Mutating an antibody Fv against a Rhizobium helix-turn-helix protein

The surface that the starting antibody covered on its target, a helix-turn-helix protein from Rhizobium sp. BK376, ran across helices, a strand and neighbouring loops to the charged end of the chain. The sequence used may be one domain of the protein. All structures and outcomes described here were predicted by computer, and none was measured.

Target sequence: MPPPPLLRAARAILGLTQIQLGEKSGVAHTTVRRLEQSVADVKPETAYKLVLAFSELGIEFARPAAGVGWRLSLRTDKR

Starting Fv: VH: EVQLVESGGGLVKPGGSLKLSCAASGFNIYIQPMSWVRQSPEKRLEWVAEVIVVLNLKYYPDTLTGRFTISRDNAKNTLYLEMTSLRSEDTAMYYCASFGTTKEYWGQGTLVTVSA VL: DIVMTQSPSSLAVSVGEKVTMSCRSSQSLLKEFFGIDSLAWFQQKPGQSPKMLIYWASSRASGVPDRFTGSGSGTDFTLTISSVQAEDLAVYYCKQSKSLTTFGGGTKLEIK

A model of the two together, with the target as the first chain:
């Protein structure tokens, strides 16, 4: 699960409200709010839906590896 | 229920222009990736335009760049494809589509015929 | 771009026979974050728009009969119809969504 600051940054980049992100992801907007505030007691399926919604909208997360923390990248006009 | 309804196809002479519309209902195109896909008479499927609406990122194949423009009217929940300098090889059924990872939606298509 | 190659281009079988068709990609379709292959199979019956059968290489879309099975990973994928029915007359396409969407050339299934 990407950390809360990265989730907030991703949503801000898209210019979406928590309600709009909830609509896209199928995750209740109150759960979106909790995950952005560090309240993280959610089912793995719920977390997966949220990250998948970001991926469909052009935001990709990468897990920590090889001394590098969580990363966020934007899909650009390059393929 | 999600529905995508294309319109605006027809017969046009080479060098002509058409603007296709796709009226969406049952979801908000602002939060969806939206695409146009065409199918040739030989049944080959080809992506021709995509917009990631929230980022206003628009993509086209190199061969179509400058001739085709994808756009939208969020208030009308409608996607557009403007086609100019049409050629006979642009003859196809044009589908409006939204490609999610677990769900996808296709319209019924609108036929564009480019013939002298 | 990721090139999708389907084989065979066409085949004909009798009702009740097993059908297998192949889709190969020029690059791995694995989205490592999700642990899934971004490969879908589509059916297009005559006069209809395409309909998704399989997503994530092996997950059956809602309402798709059990006789349709997707398998494979990485760059090699297979669609299997365990017992072909008359209504399965269609062209079948694979599509990748790891990057800019691209389609295979299709496999035309005919019923003898």
């Amino acid at each position: 699960m990407p950390p809360p600051p990265l989730l907030r940054a991703a949503r801000a980049i898209l210019g979406l409200t928590q309600i709009q992100l909830g609509e896209k992801s199928g995750v209740a907007h109150t759960t979106v709010r909790r995950l952005e505030q560090s309240v993280a007691d959610v089912k793995p399926e719920t977390a997966y839906k949220l990250v998948l919604a970001f991926s469909e909208l052009g935001i990709e997360f990468a897990r920590p590896a090889a001394g590098v923390g969580w990363r966020l990248s934007l899909r650009t006009d390059k393929r | 229920e999600v529905q995508l309804v294309e319109s605006g196809g027809g017969l046009v002479k080479p060098g002509g222009s058409l603007k296709l519309s796709c009226a969406a209902s049952g979801f908000n195109i602002y939060i969806q990736p939206m695409s146009w896909v065409r199918q040739s008479p030989e049944k080959r499927l080809e992506w021709v335009a995509e917009v990631i609406v929230v980022l206003n990122l628009k993509y086209y194949p190199d061969t179509l760049t400058g001739r085709f423009t994808i756009s939208r009217d969020n208030a009308k929940n409608t996607l557009y494809l403007e086609m100019t300098s049409l050629r006979s090889e642009d003859t196809a059924m044009y589908y409006c589509a939204s490609f999610g990872t677990t769900k996808e939606y296709w319209g019924q298509g609108t036929l564009v015929t480019v013939s002298a | 771009d990721i090139v999708m190659t389907q084989s065979p281009s066409s085949l004909a079988v009798s009702v009740g026979e097993k059908v297998t068709m192949s889709c190969r990609s020029s690059q791995s379709l694995l989205k490592e974050f999700f642990g899934i292959d971004s490969l879908a199979w589509f059916q297009q019956k005559p006069g209809q728009s395409p309909k998704m059968l399989i997503y994530w290489a092996s997950s059956r879309a809602s309402g798709v009969p059990d006789r349709f099975t997707g398998s494979g990973s990485g760059t090699d994928f297979t669609l299997t119809i365990s017992s072909v029915q008359a209504e399965d007359l269609a062209v079948y396409y694979c599509k990748q969504s790891k990057s800019l969407t691209t389609f295979g050339g299709g496999t035309k299934l005919e019923i003898k």

Residues are numbered sequentially along each chain, not by an antibody numbering scheme. Binder residues are marked VH or VL.

At the outset, CDR-H2 lay against target Leu14, Leu57, Thr76 and Asp77, while CDR-H1 reached target Lys24 and CDR-H3 met target Leu52 and Glu56. CDR-L1 covered a largely hydrophobic patch including target Val51, Phe61 and Trp70, and CDR-L3 touched target Arg79. Each variant was made from, and compared with, the best design so far, called the current lead. The starting Fv was the first lead.

1. The first variant combined VH Y59E + VL F34S. VH Tyr59, in CDR-H2, had rested against target Thr76 and Asp77 and hydrogen-bonded to the Thr76 backbone. VL Phe34, in CDR-L1, had covered target Val51, Leu52 and Ser55. Predicted binding was weaker, and the pair was dropped. The complex could no longer be modelled reliably, so no new contacts could be assigned. Stripping a ring from the hydrophobic helix face or placing an acid near target Asp77 could each have been costly.

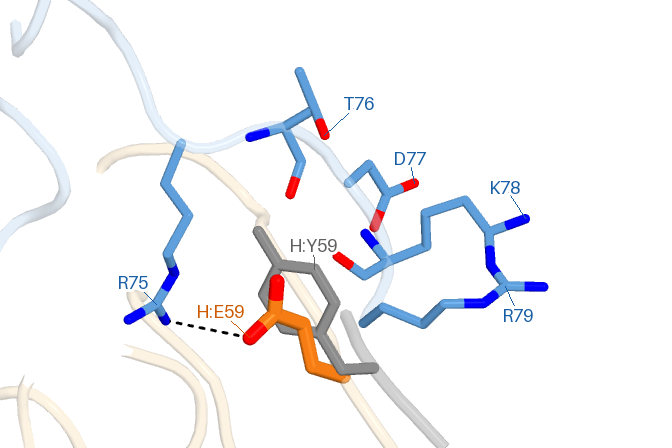
VH Y59E near target Arg75 to Arg79, with the old side chain in gray, the new one in orange and target residues in blue. Throughout, dashed lines are the polar contacts of just the one model drawn; the discussion ignores those that don't recur across predictions.

2. VH E50Y replaced a CDR-H2 glutamate that had no consistent contact with the target. It was predicted to be harmless but no improvement, and the current lead stood. The tyrosine found no lasting partner either. Contacts appeared elsewhere, from VH Ile31, Pro33 and Leu55 to target Gln20, Glu56 and Gly58 respectively, without evident benefit.

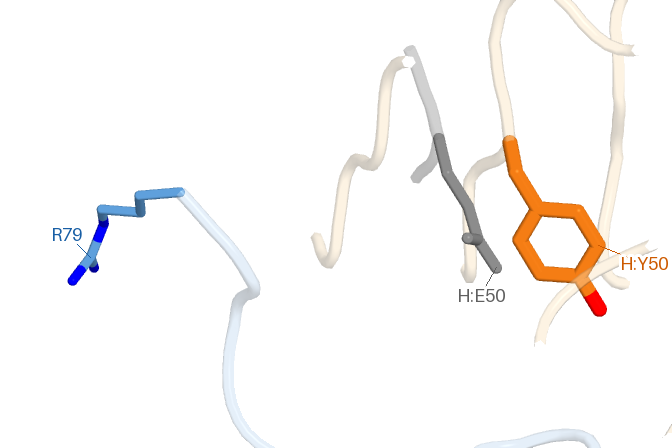
VH E50Y, shown with target Arg79.

3. VH L57N made a CDR-H2 position polar where the leucine had only grazed target Arg75 and Thr76. Predicted binding was about the same, and leucine was retained. The asparagine hydrogen-bonded to the backbone of target Arg75. An exposed amide gives up bonds to water when it forms such a contact, which may explain the even trade.

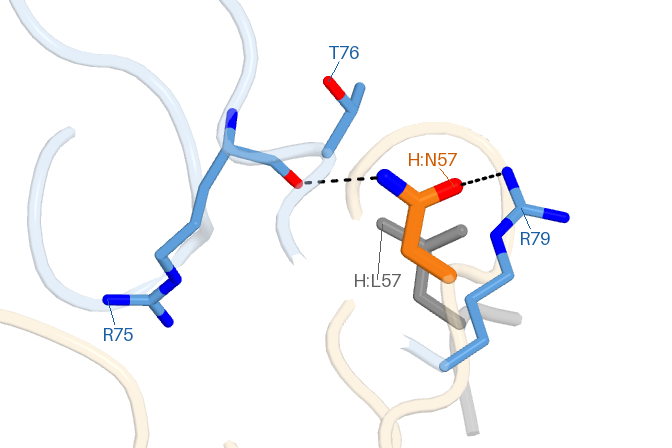
VH L57N beside target Arg75, Thr76 and Arg79.

4. In CDR-H1, VH Y30L removed a ring that had brushed target Leu14 and Leu16. The mutation was predicted to be neutral and was not kept. The leucine made only glancing contact with target Gln20, suggesting that this position lay at the rim of the interface.

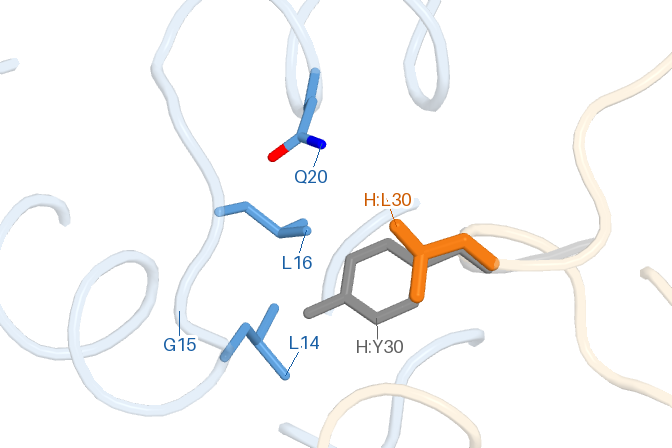
VH Y30L with target Leu14, Gly15, Leu16 and Gln20.

5. VH L57N + VL K31N revisited the leucine beside target Arg75 and Thr76 and also replaced a CDR-L1 lysine that had hydrogen-bonded to target Ser55. The combination was predicted to be harmful and was discarded. No dependable arrangement of the complex emerged. Since VH L57N alone had been harmless in the same lead, suspicion fell on VL K31N, which took away both reach and positive charge.

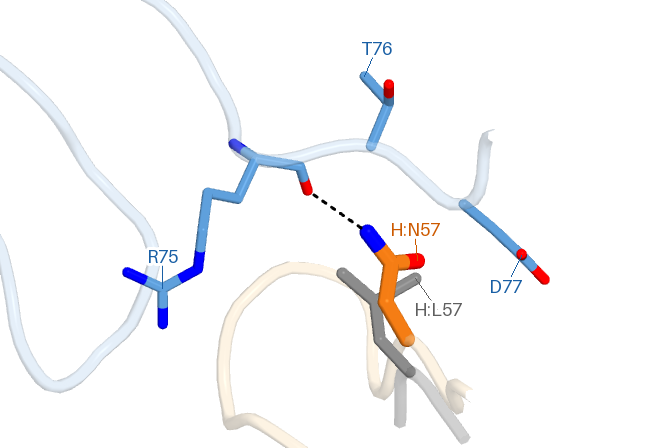
VH L57N near target Arg75, Thr76 and Asp77.

6. VH L55R put a long, charged side chain in CDR-H2, where leucine had leaned against target Leu14. Predicted binding was stronger, and this variant became the current lead. The arginine still lay against target Leu14, showing how its hydrocarbon stem can stand in for a nonpolar side chain. That unchanged contact did not explain the gain.

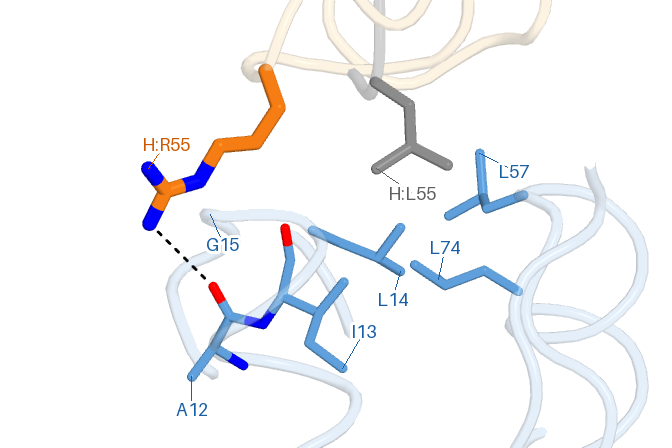
VH L55R with target Ala12 to Gly15, Leu57 and Leu74.

7. Next came VH T101L in CDR-H3. The threonine had touched target Leu52 and hydrogen-bonded to target Glu56 through both its side chain and its backbone. The mutation was predicted to be helpful and was carried forward. Leucine kept the backbone bond and nestled against both target residues, although the hydroxyl bond was gone, as was the bond from VL Lys31 to target Ser55. Fuller nonpolar coverage of this helix probably outweighed those polar losses.

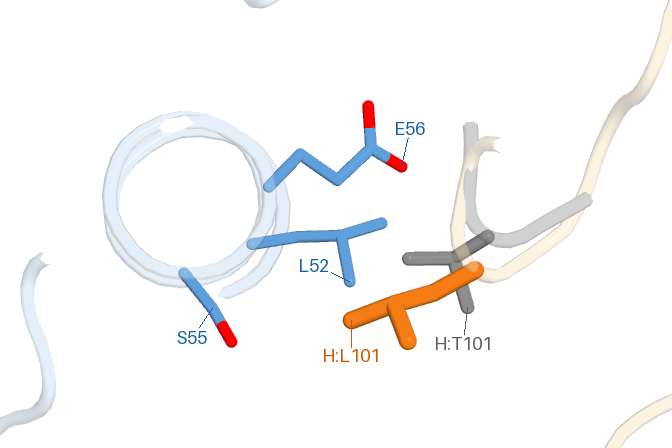
VH T101L beside target Leu52, Ser55 and Glu56.

8. VH Q32Y + VH V54I enlarged a CDR-H1 glutamine that had hydrogen-bonded to target Lys24 and a CDR-H2 valine that had touched target Leu14 and Leu16. Predicted binding hardly changed, so neither mutation was adopted. The tyrosine lay along target Lys24 without the hydrogen bond, and the isoleucine additionally reached target Leu57. Meanwhile, VH Tyr59 lost contact with target Arg75, and salt bridges that the current lead had formed, from VH Glu50 to target Arg75 and from VL Lys31 to target Glu60, disappeared. Gains and losses may have cancelled.

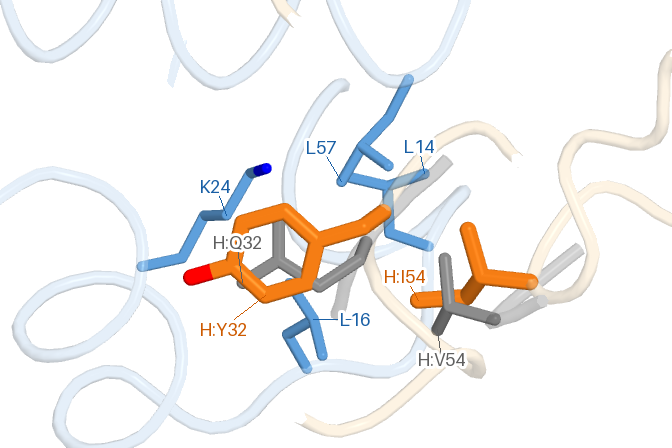
VH Q32Y + VH V54I with target Leu14, Leu16, Lys24 and Leu57.

9. In VH F99L + VL K31R, the CDR-H3 phenylalanine had made no regular target contact, whereas the lysine had been paired with target Glu60. Together they were predicted to be helpful, and both entered the current lead. The arginine preserved the salt bridge, and the leucine likewise stayed clear of the target. VH Thr102 now met target Leu52, and VL Trp56 exchanged its nonpolar contact with target Tyr48 for a hydrogen bond. The smaller residue may have let CDR-H3 settle, or arginine may have suited the acid better, but the two effects were not separated.

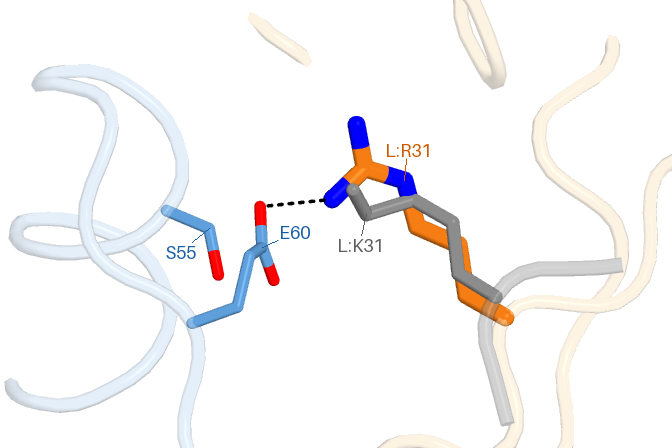
VL K31R with target Ser55 and Glu60.

10. VH I31F + VH L101T enlarged a CDR-H1 isoleucine lying against target Glu23 and Lys24 and restored threonine where leucine had covered target Leu52 and Glu56. Predicted binding was weaker, and the current lead was unchanged. The phenylalanine turned to target Leu16 and Gln20. The threonine regained its side-chain bond to target Glu56, but neither it nor VH Thr102 now covered target Leu52. New bonds from VH Arg55 to the backbone of target Gly58 and Arg75 did not compensate. The result agreed with the preference for leucine in variant 7, though the phenylalanine may also have contributed.

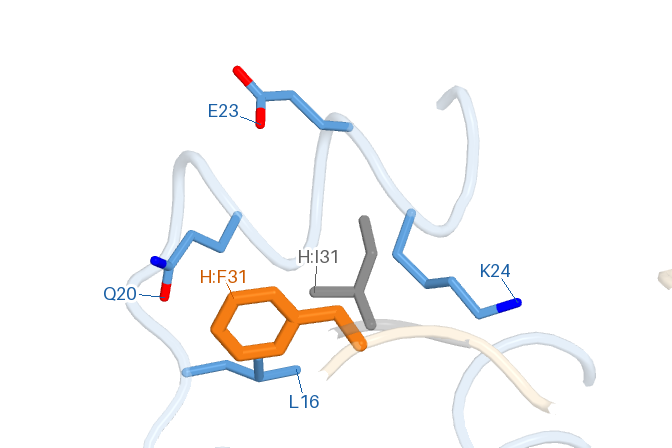
VH I31F with target Leu16, Gln20, Glu23 and Lys24.

11. VH Y59S + VL F33Y shrank one aromatic residue and added a hydroxyl to another. VH Tyr59 had lain along target Arg75 to Asp77, bonding to the Thr76 backbone. VL Phe33, in CDR-L1, had sat among target Val51, Phe61, Arg63 and Trp70, its backbone hydrogen-bonded to Arg63. This pair gave stronger predicted binding and became the current lead. The new tyrosine kept all those contacts, while the serine only skimmed target Arg75 and Lys78. VH Arg55 bonded to the backbone of target Arg75, VH Leu57 settled against that residue, and the backbone of VH Lys58 bonded to target Asp77, though VL Phe34 left target Ser55. Removing the bulky VH ring may have let the target's tail approach CDR-H2, but neither mutation was tested alone. Losing that ring was evidently tolerable here, which pointed to the glutamate or VL F34S as the trouble in variant 1.

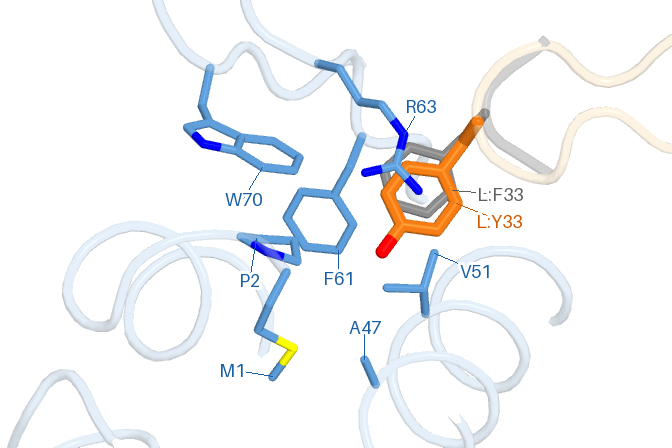
VL F33Y among target residues including Val51, Phe61, Arg63 and Trp70.

12. VH R55H + VH L101E replaced the arginine that now touched target Leu14 and Leu74 and bonded to the Arg75 backbone, along with the leucine over target Leu52 and Glu56. Predicted binding was much weaker, and both were rejected. The histidine merely grazed target Ile13. The glutamate still touched target Leu52 and kept the backbone bond to Glu56, but neighbouring contacts to target Leu52 and Tyr48 were lost. Histidine probably lacked arginine's reach, and an acid beside target Glu56 would be expected to be repelled. Their shares of the loss were unknown.

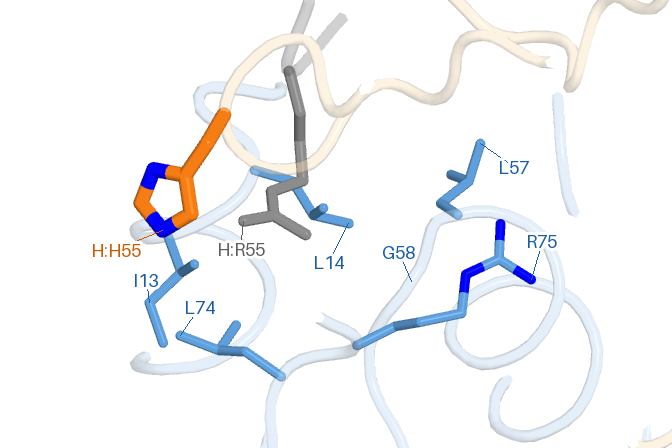
VH R55H with target residues including Ile13, Leu14, Leu74 and Arg75.

13. VH Y30W introduced a larger ring where tyrosine had lightly touched target Leu16 and Gln20. It was predicted to be harmless, with no advantage, and tyrosine stayed. The tryptophan sat more firmly against both residues. As with leucine in variant 4, altering the contact at this rim position seemed to matter little.

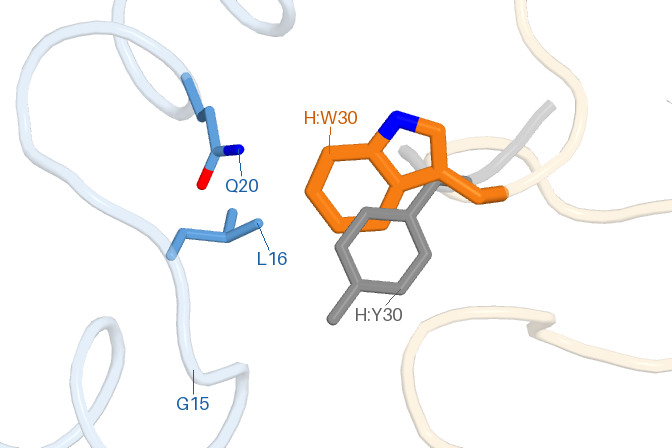
VH Y30W beside target Gly15, Leu16 and Gln20.

14. VH Y30H + VL Y33I changed the same rim tyrosine, near target Leu16 and Gln20, and the tyrosine lodged among target Val51, Phe61, Arg63 and Trp70. The pair was predicted to be very harmful and was set aside. The histidine just reached target Gln20. The isoleucine lost target Val51 and the backbone bond to Arg63, and CDR-H2 contacts around target Leu14 and Leu57 were rearranged. Given the earlier tolerance at VH position 30, the likelier cause was VL Y33I, whose short, branched side chain would fill the patch less well than a flat ring.

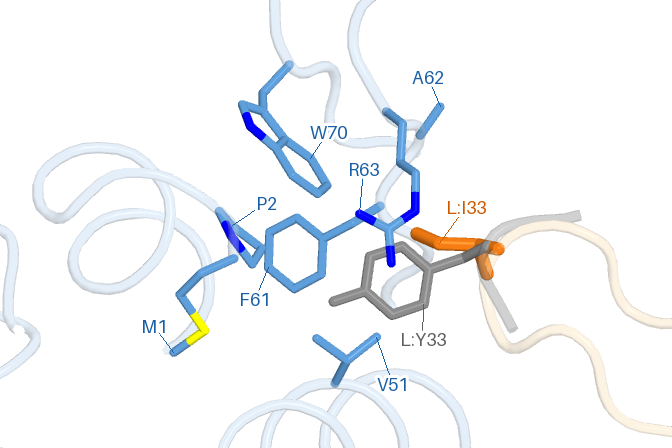
VL Y33I among target residues including Val51, Phe61, Arg63 and Trp70.

15. VH R55K + VL L100M made conservative changes to the arginine engaging target Leu14, Leu74 and Arg75 and to a CDR-L3 leucine touching target Arg75 and Lys78. Predicted binding was weaker, so the current lead remained. The lysine held no persistent contact, and the methionine kept only target Lys78. Other CDR-H2 contacts, to target Leu16, Leu57 and Asp77, were also lost. Positive charge alone seemed unable to replace arginine's broad, hydrogen-bonding tip, although the methionine could have shared the blame.

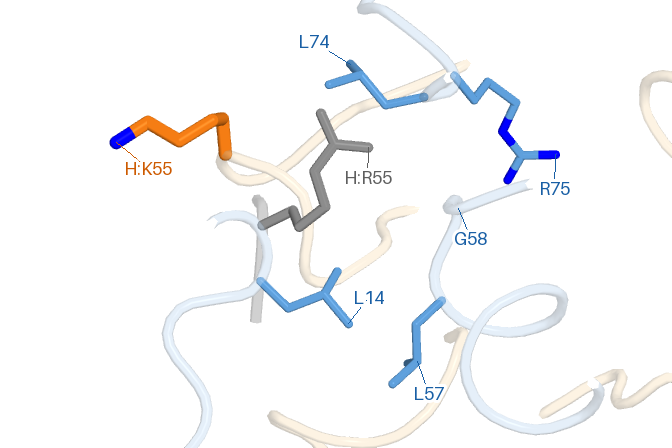
VH R55K with target Leu14, Leu57, Gly58, Leu74 and Arg75.

16. VL G35D added an acid at a CDR-L1 glycine that had not engaged the target. Predicted binding was essentially unchanged, and glycine was kept. The aspartate also remained out of contact, which probably explains why it was tolerated.

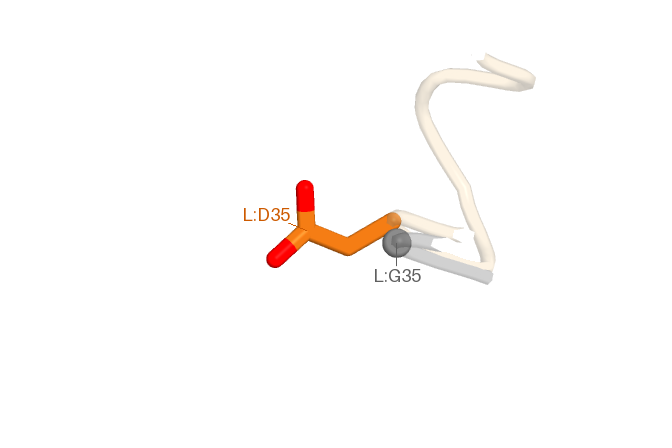
VL G35D, with no target residue near enough to be drawn.

17. VL F34Y added a hydroxyl to the ring lying against target Tyr48, Val51 and Leu52. This mutation was predicted to be severely harmful and was not retained. The tyrosine hydrogen-bonded to the backbone of target Val51, and VL Arg31 bonded to target Ser55. However, both the ring and VH Thr102 lost target Leu52, and distant bonds between VH Tyr60 and target Lys78 disappeared. Accommodating a polar group on this helix face probably shifted the whole Fv. The failure of variant 1, with serine here, was consistent with a need for a nonpolar ring.

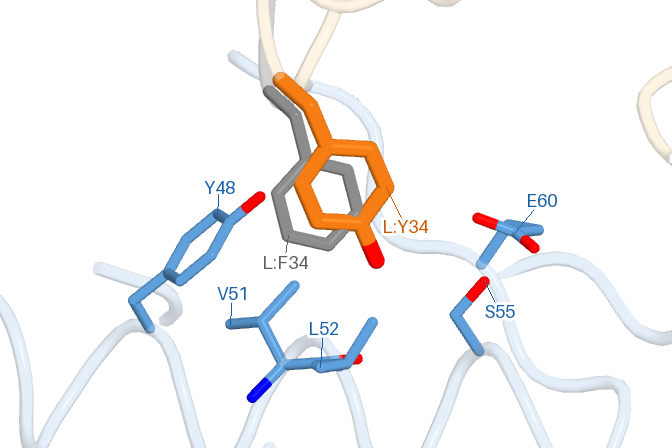
VL F34Y with target Tyr48, Val51, Leu52, Ser55 and Glu60.

The best design overall was variant 11, which carried VH L55R + Y59S + F99L + T101L and VL K31R + F33Y. Its predicted binding was much stronger than that of the starting Fv, and its interface was modelled with confidence.

Final Fv: VH: EVQLVESGGGLVKPGGSLKLSCAASGFNIYIQPMSWVRQSPEKRLEWVAEVIVVRNLKSYPDTLTGRFTISRDNAKNTLYLEMTSLRSEDTAMYYCASLGLTKEYWGQGTLVTVSA VL: DIVMTQSPSSLAVSVGEKVTMSCRSSQSLLREYFGIDSLAWFQQKPGQSPKMLIYWASSRASGVPDRFTGSGSGTDFTLTISSVQAEDLAVYYCKQSKSLTTFGGGTKLEIK

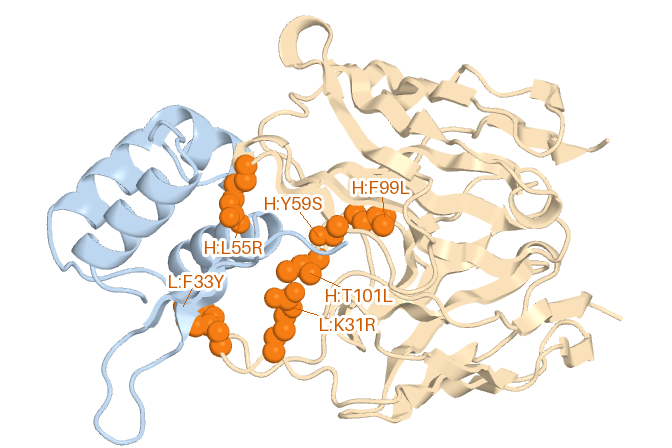
The final complex, with the target in pale blue, the binder in pale orange and side chains that differ from the start as orange spheres.

The predictions favored a binder that covered the target's hydrophobic surface with well-fitted side chains. The patch formed by target Val51, Phe61, Arg63 and Trp70 suited an aromatic ring, phenylalanine or tyrosine, at VL position 33. Target Tyr48, Val51 and Leu52 called for phenylalanine at VL position 34, and target Leu52 and Glu56 for leucine at VH position 101.

Around that core, the predictions favored arginine at VH position 55, spanning target Leu14, Leu74 and the Arg75 backbone, and a long, positive side chain at VL position 31, facing target Glu60. The target's tail was held by backbone hydrogen bonds from VH Lys58 and Tyr60 and by acids, with VH Glu50 meeting Arg75 and VH Asp62 and VL Asp1 meeting Lys78. A small serine at VH position 59 accompanied this arrangement. VH position 30 and VL position 35 offered little to gain.

The clearest thing to avoid was a hydroxyl on the ring at VL position 34. Evidence from paired mutations also argued against losing the ring at VL position 33 or 34, shortening VL residue 31, replacing VH Arg55 with histidine or lysine, and putting an acid beside target Glu56. An added hydrogen bond did not improve predicted binding when it came at the cost of covering target Leu52.